Side-chain recognition at a sheet surface of Cas6/Cse3/CasE

The target was the type I-E CRISPR-associated protein Cas6/Cse3/CasE from Gammaproteobacteria, a member of a family that cuts precursor CRISPR RNA into guides.

Target sequence: MIFYENSLKLRETPPAMPYVAHQRIDFLLQETLKSKLPYSWKRVAHPDELNSTLVYLRTAAPLNLPGEKAREMSLRVGDMLLCHTNFCFQRKETVTTPKGPKDRAVPLEADALPEVLHRQCEKAGLLLHSHSAGTAYREHYQKKRHKFFLKVFPVSLVVEIRDVSLAEQAIAYGIGHKRVFGYGQLTDMELL

The site lay on a group of strands and their adjoining loops. On the strands, the target presented the hydrophobic side chains of Met80, Leu82 and Val158 alongside the polar His84, Ser130 and Ser132. A loop at the end of the chain added the acidic Asp188 and Glu190 and the nonpolar Leu192.

The starting design was a helical minibinder of 64 residues that faced this surface with its second and third helices.

Starting sequence: MFSESDRRAAEELFEKLIRKIRRKGNESLAPLLEVLYLIKKKKGRLTPETVERYYERIMKRAER

Predicted starting complex, target first:
């Protein structure tokens, strides 16, 4: 597969940054490609500029921006891949309230992470062989007057390619939930 | 084919690093390094440099 990487700078940080990033990426895709294509992104605080964020954007087609890099990965069933991602996942639980049953988004507990990672990798055409999770952290966001947080697990993965087409979609689009917030991009990838 | 001394040095380094990881309580890192080690060993590509490189990469990724 071939995919394209760009580094973008935004003069925005949390809590509003994900909406600014999503809007800018969508604009770039519409103006350049006239379509919606799979993409993933990861954010990092700008090392030198306060109130700025770096966005590492991956797309399935070129945006032709200055400094764009084309990457190639040839995948085969049975290939072993080392990668990293900032993983987010929310479960829905039905709870009983005085007003009847209601669904709530529940943050993932650390002890449930292995099962969820295994299932999400399987959906992505990947067999999870091993993982390591860093300390979970919370990122705080605000949409209008609604404040919330997302719980995020920095994880390293060793996976086996079981379905090339699904694995290519996972590399382009990421895994897990809240990808539009910059989670789930498969980074630091190495075929073993 | 890599040298026998390189392979033996890599095996000794791996065991040392696994003990170091376990002493520090980084329980999930030891199985990850072991999987990486076994993959490279089966492919005949095990060297001290390879073991050290994977150790450094997984330790760096564990930081947040």
């Amino acid at each position: 597969m071939i995919f394209y990487e760009n580094s973008l700078k935004l003069r925005e940080t949390p809590p509003a940054m994900p909406y600014v990033a999503h809007q800018r990426i969508d604009f770039l895709l519409q103006e350049t490609l006239k379509s919606k294509l799979p993409y993933s992104w990861k954010r990092v605080a700008h090392p030198d500029e306060l109130n700025s964020t770096l966005v590492y954007l991956r797309t399935a087609a070129p945006l032709n921006l200055p400094g764009e890099k084309a990457r190639e990965m040839s995948l085969r069933v049975g290939d072993m891949l080392l990668c990293h991602t900032n993983f987010c996942f929310q479960r829905k639980e039905t709870v009983t309230t005085p007003k009847g049953p209601k669904d709530r988004a529940v943050p993932l507990e650390a002890d449930a992470l292995p099962e969820v990672l295994h299932r999400q990798c399987e959906k992505a055409g990947l067999l999870l062989h091993s993982h390591s999770a860093g300390t979970a952290y919370r990122e705080h966001y605000q949409k209008k007057r609604h404040k919330f947080f997302l719980k995020v697990f920095p994880v390293s993965l060793v996976v086996e390619i079981r379905d090339v087409s699904l694995a290519e979609q996972a590399i382009a689009y990421g895994i897990g939930h809240k990808r539009v917030f910059g989670y789930g991009q498969l980074t630091d990838m190495e075929l073993l | 084919m890599f040298s026998e001394s390189d392979r033996r040095a890599a095996e000794e380094l791996f065991e040392k690093l696994i003990r170091k990881i376990r002493r520090k309580g980084n329980e999930s890192l030891a199985p990850l390094l072991e999987v990486l080690y076994l993959i490279k060993k089966k492919k005949g590509r095990l060297t001290p440099e390879t073991v050290e490189r994977y150790y450094e990469r997984i330790m760096k990724r564990a930081e947040r």

All structures, and every verdict on whether a substitution strengthened, weakened or maintained binding, came from computation rather than experiment. Each variant was made from the best design then available, called the template, and was ranked against it. Substituted residues always belong to the binder.

(1) Lys43→Arg exchanged one basic side chain for another in helix 2, where the lysine donated a hydrogen bond to the backbone of the target's Leu192. The variant ranked far lower and was discarded. No reliable model of its complex emerged, so the arginine's contacts could not be read. The positive charge was unchanged, which suggests that size or geometry mattered: a broad, flat guanidinium group may not fit where a compact amino group did.

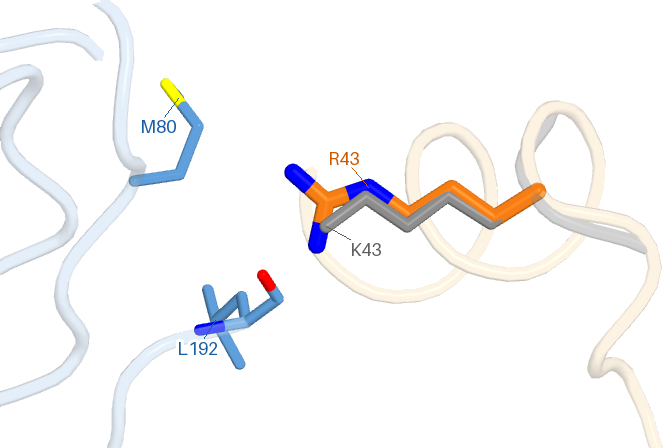
Lys43→Arg near target Met80 and Leu192, with the variant laid onto the template's pose; in the close-ups the old side chain is gray, the new one orange and the target's residues blue. These views use one predicted model apiece and draw its polar contacts as dashes; some don't hold up in repeat predictions, and the text doesn't count them.

(2) Leu36→Glu placed an acid in the middle of helix 2. The leucine had rested against Leu82, Val158 and Leu192 of the target. This design fell far below the template, and its position on the target became uncertain. A carboxylate among these hydrocarbon side chains would have to shed water without gaining a polar partner, a cost that probably accounted for the decline.

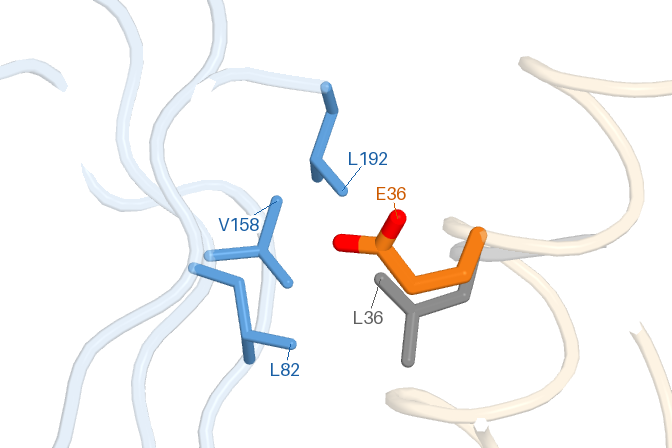
Leu36→Glu, overlaid on the template's pose, with target Leu82, Val158 and Leu192.

(3) Ile39→Tyr enlarged the residue one helical turn further along, where isoleucine lay against the target's Met80 and Leu192. It ranked lower, and the isoleucine was retained. The complex could not be modelled with confidence. Tyrosine offers ample nonpolar surface, but its long, rigid ring and terminal hydroxyl may have been poorly suited to a space filled by a short, branched side chain.

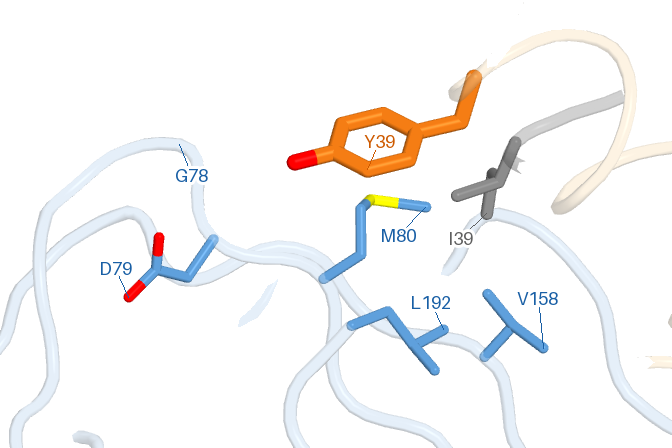
Ile39→Tyr with target Gly78, Asp79, Met80, Val158 and Leu192.

(4) Lys43→Trp put a large aromatic group in place of the lysine that bonded to the backbone of target Leu192. A far lower rank followed, and the template stood. Here too the binder had no dependable placement. Both replacements at this position were bulkier at the tip than lysine, and only tryptophan removed the charge, so the simplest inference was that the position favored a slender, flexible hydrogen-bond donor.

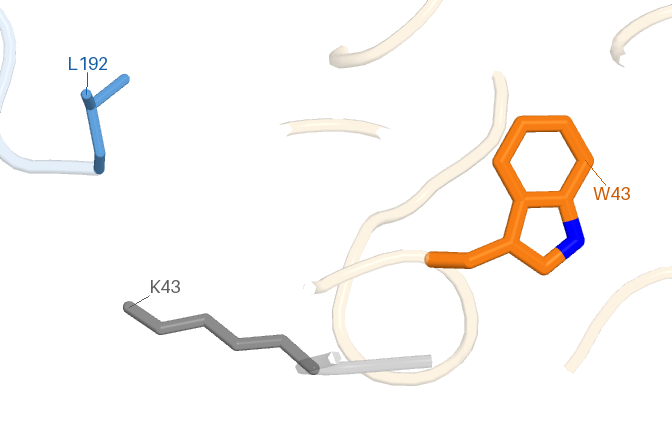
Lys43→Trp beside target Leu192, with the variant superimposed on the template's pose.

(5) Arg53→Gln removed a positive charge from helix 3, where the arginine formed a salt bridge with the target's Glu190. The variant ranked below the template and was not kept. Its docking was too uncertain for contacts to be assigned. Glutamine can donate hydrogen bonds, but it is shorter and neutral, and the loss of attraction to the acidic loop was the likely cause.

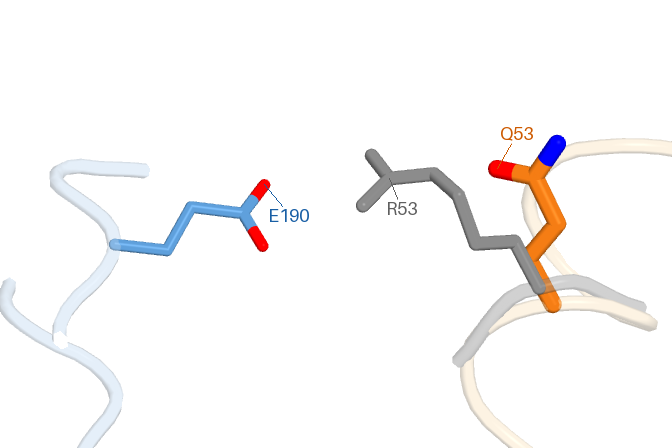
Arg53→Gln and target Glu190.

(6) Arg57→Gln made the same exchange one turn along helix 3. This arginine paired with target Glu190 and also hydrogen-bonded to the backbone of Asp188. The ranking was essentially unchanged, and the template remained as it was. The glutamine only grazed the target's Leu82 and His84, and the binder's Tyr54 lost its packing against Leu192. However, binder Arg61 gained hydrogen bonds to target Asn86 and Thr187, and binder Leu32 reached Ser156. These adjustments may have offset the lost interactions.

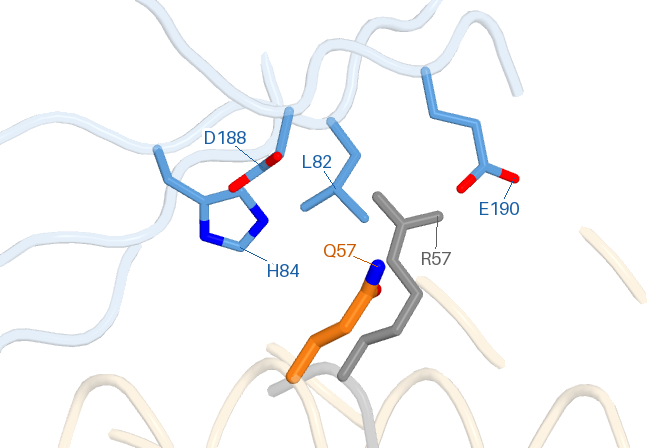
Arg57→Gln with target Leu82, His84, Asp188 and Glu190.

(7) Ser28→Gln lengthened a small polar residue near the start of helix 2, where the serine both touched and hydrogen-bonded to the target's Ser132. The variant ranked level with the template and was not adopted. Glutamine merely brushed target His131, Ser132 and Ala133, while the binder's Leu32 picked up a contact with Ser156. In this template the serine's hydrogen bond was apparently dispensable, or its loss was balanced by the added packing.

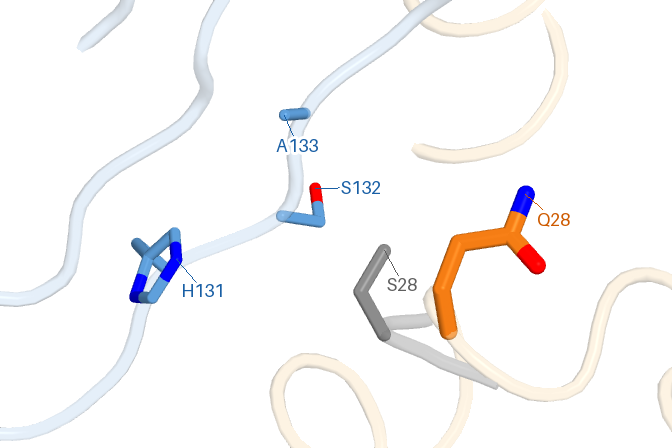
Ser28→Gln beside target His131, Ser132 and Ala133.

(8) Arg61→Leu replaced a charged residue late in helix 3 with a hydrophobic one. The arginine had lain against the target's His84 and formed a salt bridge with Asp188. This variant ranked far higher and became the template. Leucine kept contact with both residues and also packed against target Leu82, which the binder's Leu36 and Tyr54 no longer touched. A compact nonpolar side chain probably covered the surface around Leu82 and His84 better than arginine had. An exposed salt bridge often contributes little, because its partners are already well solvated when apart.

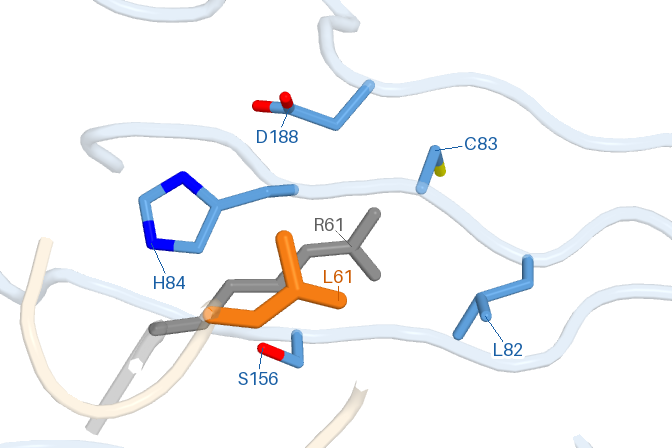
Arg61→Leu with target Leu82, Cys83, His84, Ser156 and Asp188.

(9) Ser28→Gln was next made in the template carrying Leu61, in which the serine still packed against and hydrogen-bonded to target Ser132. It ranked far lower, and serine stayed. The glutamine held Ser132 only through a backbone hydrogen bond. Since the same substitution had been neutral earlier, the need for serine depended on the rest of the binder. Leu61 may have settled the helices into a position that relied more on a close fit at this end, although the contacts did not establish that.

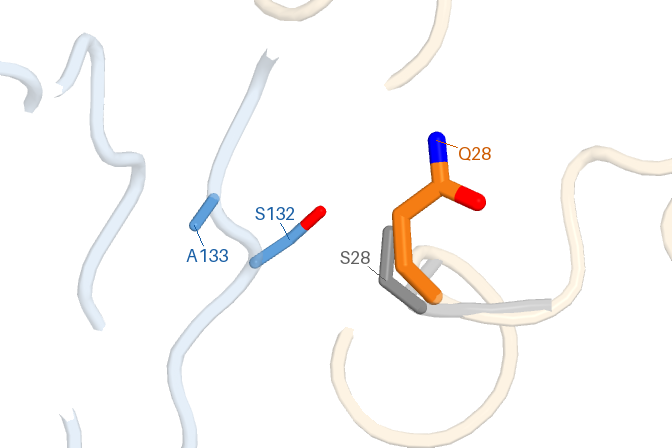
Ser28→Gln with target Ser132 and Ala133.

(10) Pro31→Asp altered a residue early in helix 2 that made a backbone hydrogen bond with the target's Ser130. The design dropped far down the ranking and was set aside. No trustworthy binding arrangement was found for it. Aspartate could in principle make the same backbone bond, so the cause probably lay elsewhere: proline's ring may have held this turn in shape, or a negative charge may have been unwelcome so near the sheet.

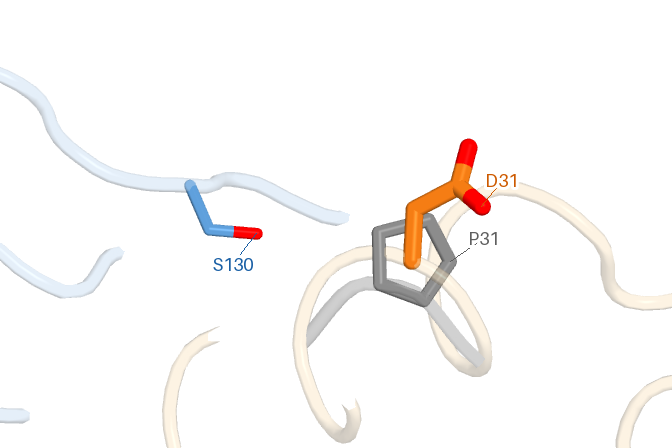
Pro31→Asp near target Ser130, with the variant laid onto the template's pose.

(11) Arg57→Gln was also made alongside Leu61. In this template the arginine packed against target Leu82, in addition to bonding with the Asp188 backbone and pairing with Glu190. The variant ranked far below the template, which therefore kept its arginine. Glutamine simply rested against Glu190, and the binder's Ile39 and Lys43 both lost hold of target Leu192, while Leu32 lost its backbone hydrogen bond to Ser130. New contacts with the target's His84, His131 and Ser132 did not make up the difference. When this substitution had been tolerated, Arg61 had supplied extra hydrogen bonds. Leucine could not do so, which plausibly left the binder more dependent on Arg57.

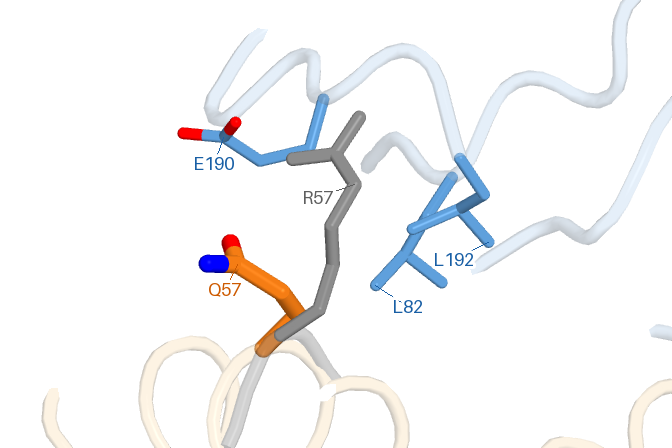
Arg57→Gln with target Leu82, Glu190 and Leu192, the template being laid onto the variant's pose.

(12) Val35→Tyr introduced an aromatic ring into helix 2, where valine sat against the target's Ser130 and Val158. The result was a far lower rank, and valine was retained. Tyrosine preserved those contacts, extended to target Met80 and His129, and hydrogen-bonded to the histidine. Its neighbors fared less well: binder Leu32 lost its backbone bond to Ser130, and Leu36 came away from Val158. The ring probably disturbed the seating of the helix, at a cost greater than its own added contacts could repay.

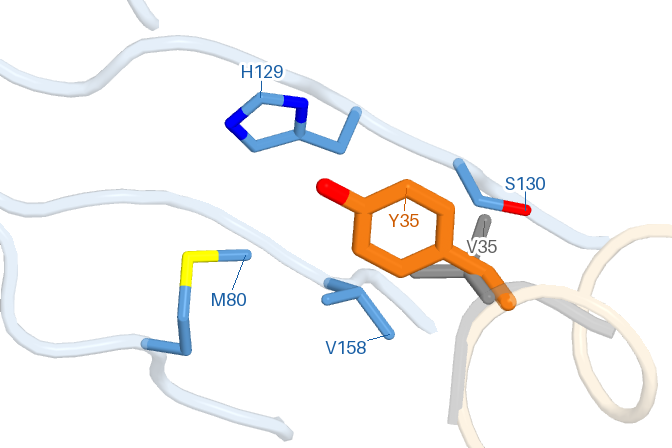
Val35→Tyr with target Met80, His129, Ser130 and Val158.

(13) Tyr54→Asp put a short acid in place of a helix 3 tyrosine that packed against target Glu190 and Leu192 and hydrogen-bonded to the former. The two designs ranked about equally, and the tyrosine was carried forward. Aspartate made no persistent contact with the target. The binder's Leu36 lost Val158 and Arg57 lost Leu82, whereas Leu61 gained Ser156. The contacts did not readily explain this tolerance, but the tyrosine evidently mattered less than its interactions suggested.

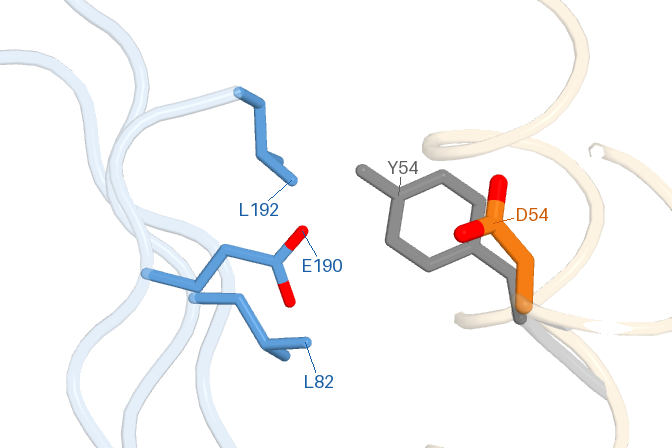
Tyr54→Asp with target Leu82, Glu190 and Leu192.

(14) Lys40→Leu removed a charge from helix 2 at a position that made only glancing contact with the target's Leu192. The variant ranked higher and took over as the template. The leucine itself had no lasting contact with the target, but binder Lys43 now packed against Leu192, Tyr54 against Leu82, and Leu61 against Ser156. The benefit thus appeared indirect. Leucine favors helices and may have steadied the binder's own packing, allowing other residues to settle onto the site.

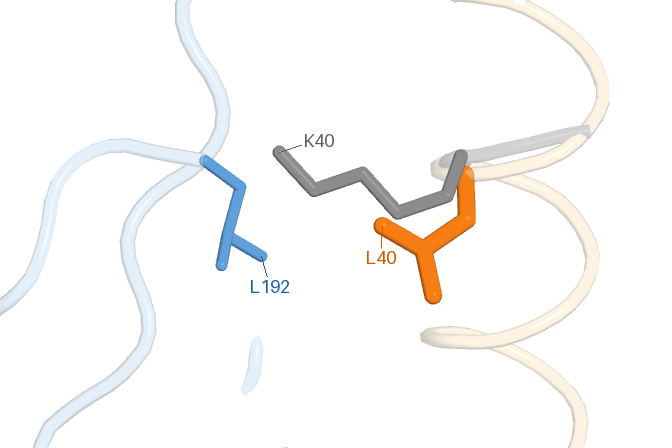
Lys40→Leu near target Leu192.

(15) Leu29→Phe enlarged a hydrophobic residue near the start of helix 2, which lay against target Ser132. This design ranked lower than the template and was dropped. Phenylalanine kept that contact, and binder Leu32 gained one with Ser156. However, Ser28 no longer packed against Ser132, and Tyr54 and Leu61 lost their recently acquired contacts with Leu82 and Ser156, respectively. The ring seemed to shift the binder without reaching any new surface itself.

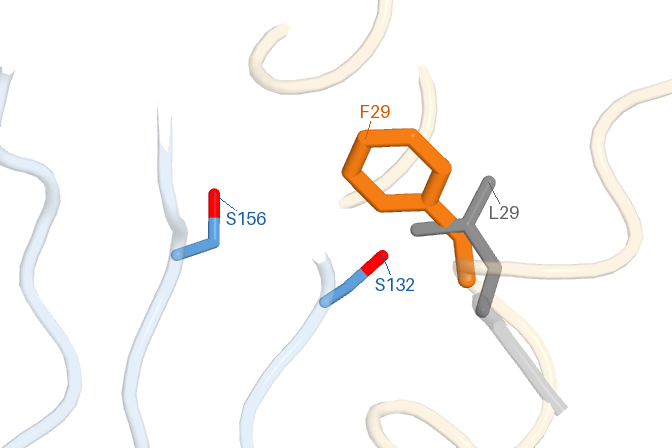
Leu29→Phe with target Ser132 and Ser156.

(16) Tyr55→Arg exchanged an aromatic residue for a basic one at a helix 3 position that had no steady contact with the target. It ranked far lower, leaving the template in place. Arginine did not engage the target either, yet helix 2 changed its grip. Binder Val35 and Leu36 both lost target Val158, and Pro31 lost its backbone bond to Ser130, although Leu32 gained His131 and Ser156. The tyrosine may have supported the packing between the binder's helices, and with it their alignment on the site.

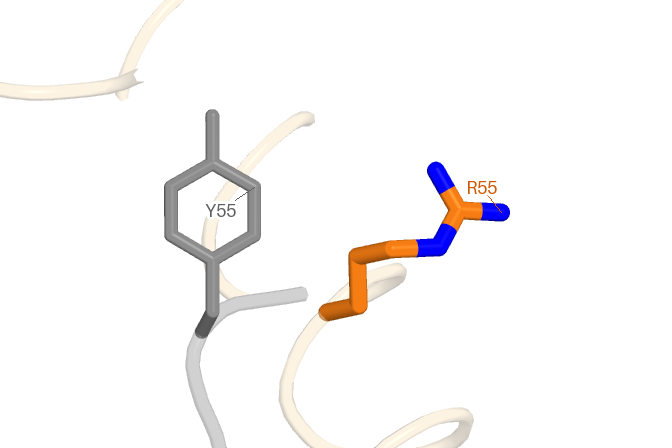
Tyr55→Arg, with no target residue close enough to be drawn.

The best design overall was the variant from paragraph 14, carrying Lys40→Leu/Arg61→Leu. It ranked far higher than the starting design, and its interface was predicted with confidence.

Final sequence: MFSESDRRAAEELFEKLIRKIRRKGNESLAPLLEVLYLILKKKGRLTPETVERYYERIMKLAER

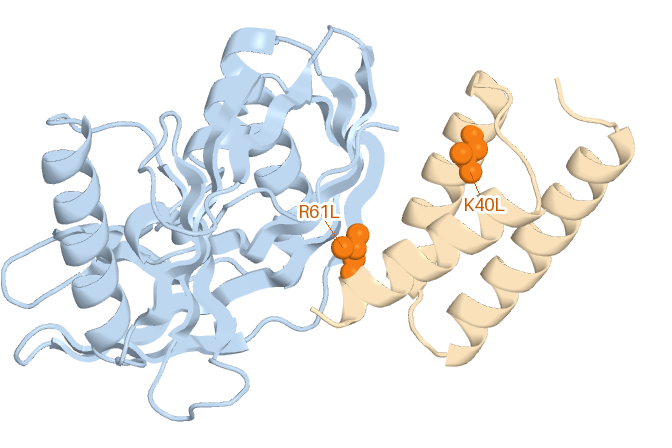
The final complex, with the target in pale blue, the binder in pale orange and the side chains that differ from the start as orange spheres.

Against this target, the predictions favored aliphatic side chains of modest size over the sheet. The binder's Leu32, Val35, Leu36 and Ile39 formed a stripe running from target Ser130 and Ser132 across Val158 to Met80 and Leu192. Leu61 covered the region around Leu82 and His84, where it was much preferred to arginine. At the start of helix 2, the small Ser28 and the rigid Pro31 were favored next to target Ser132 and Ser130.

At the target's terminal loop, the predictions favored basic partners: arginines at binder positions 53 and 57 for Glu190, and lysine specifically at 43 for the backbone of Leu192. Position 54 was more forgiving, whereas Leu40 and Tyr55 appeared to help without steadily touching the target. The changes to avoid were acids at binder positions 31 and 36, aromatic rings at 29, 35 and 39, bulkier groups at 43 and arginine at 55. Glutamine at 28 or 57 was tolerated with Arg61 but strongly disfavored with Leu61.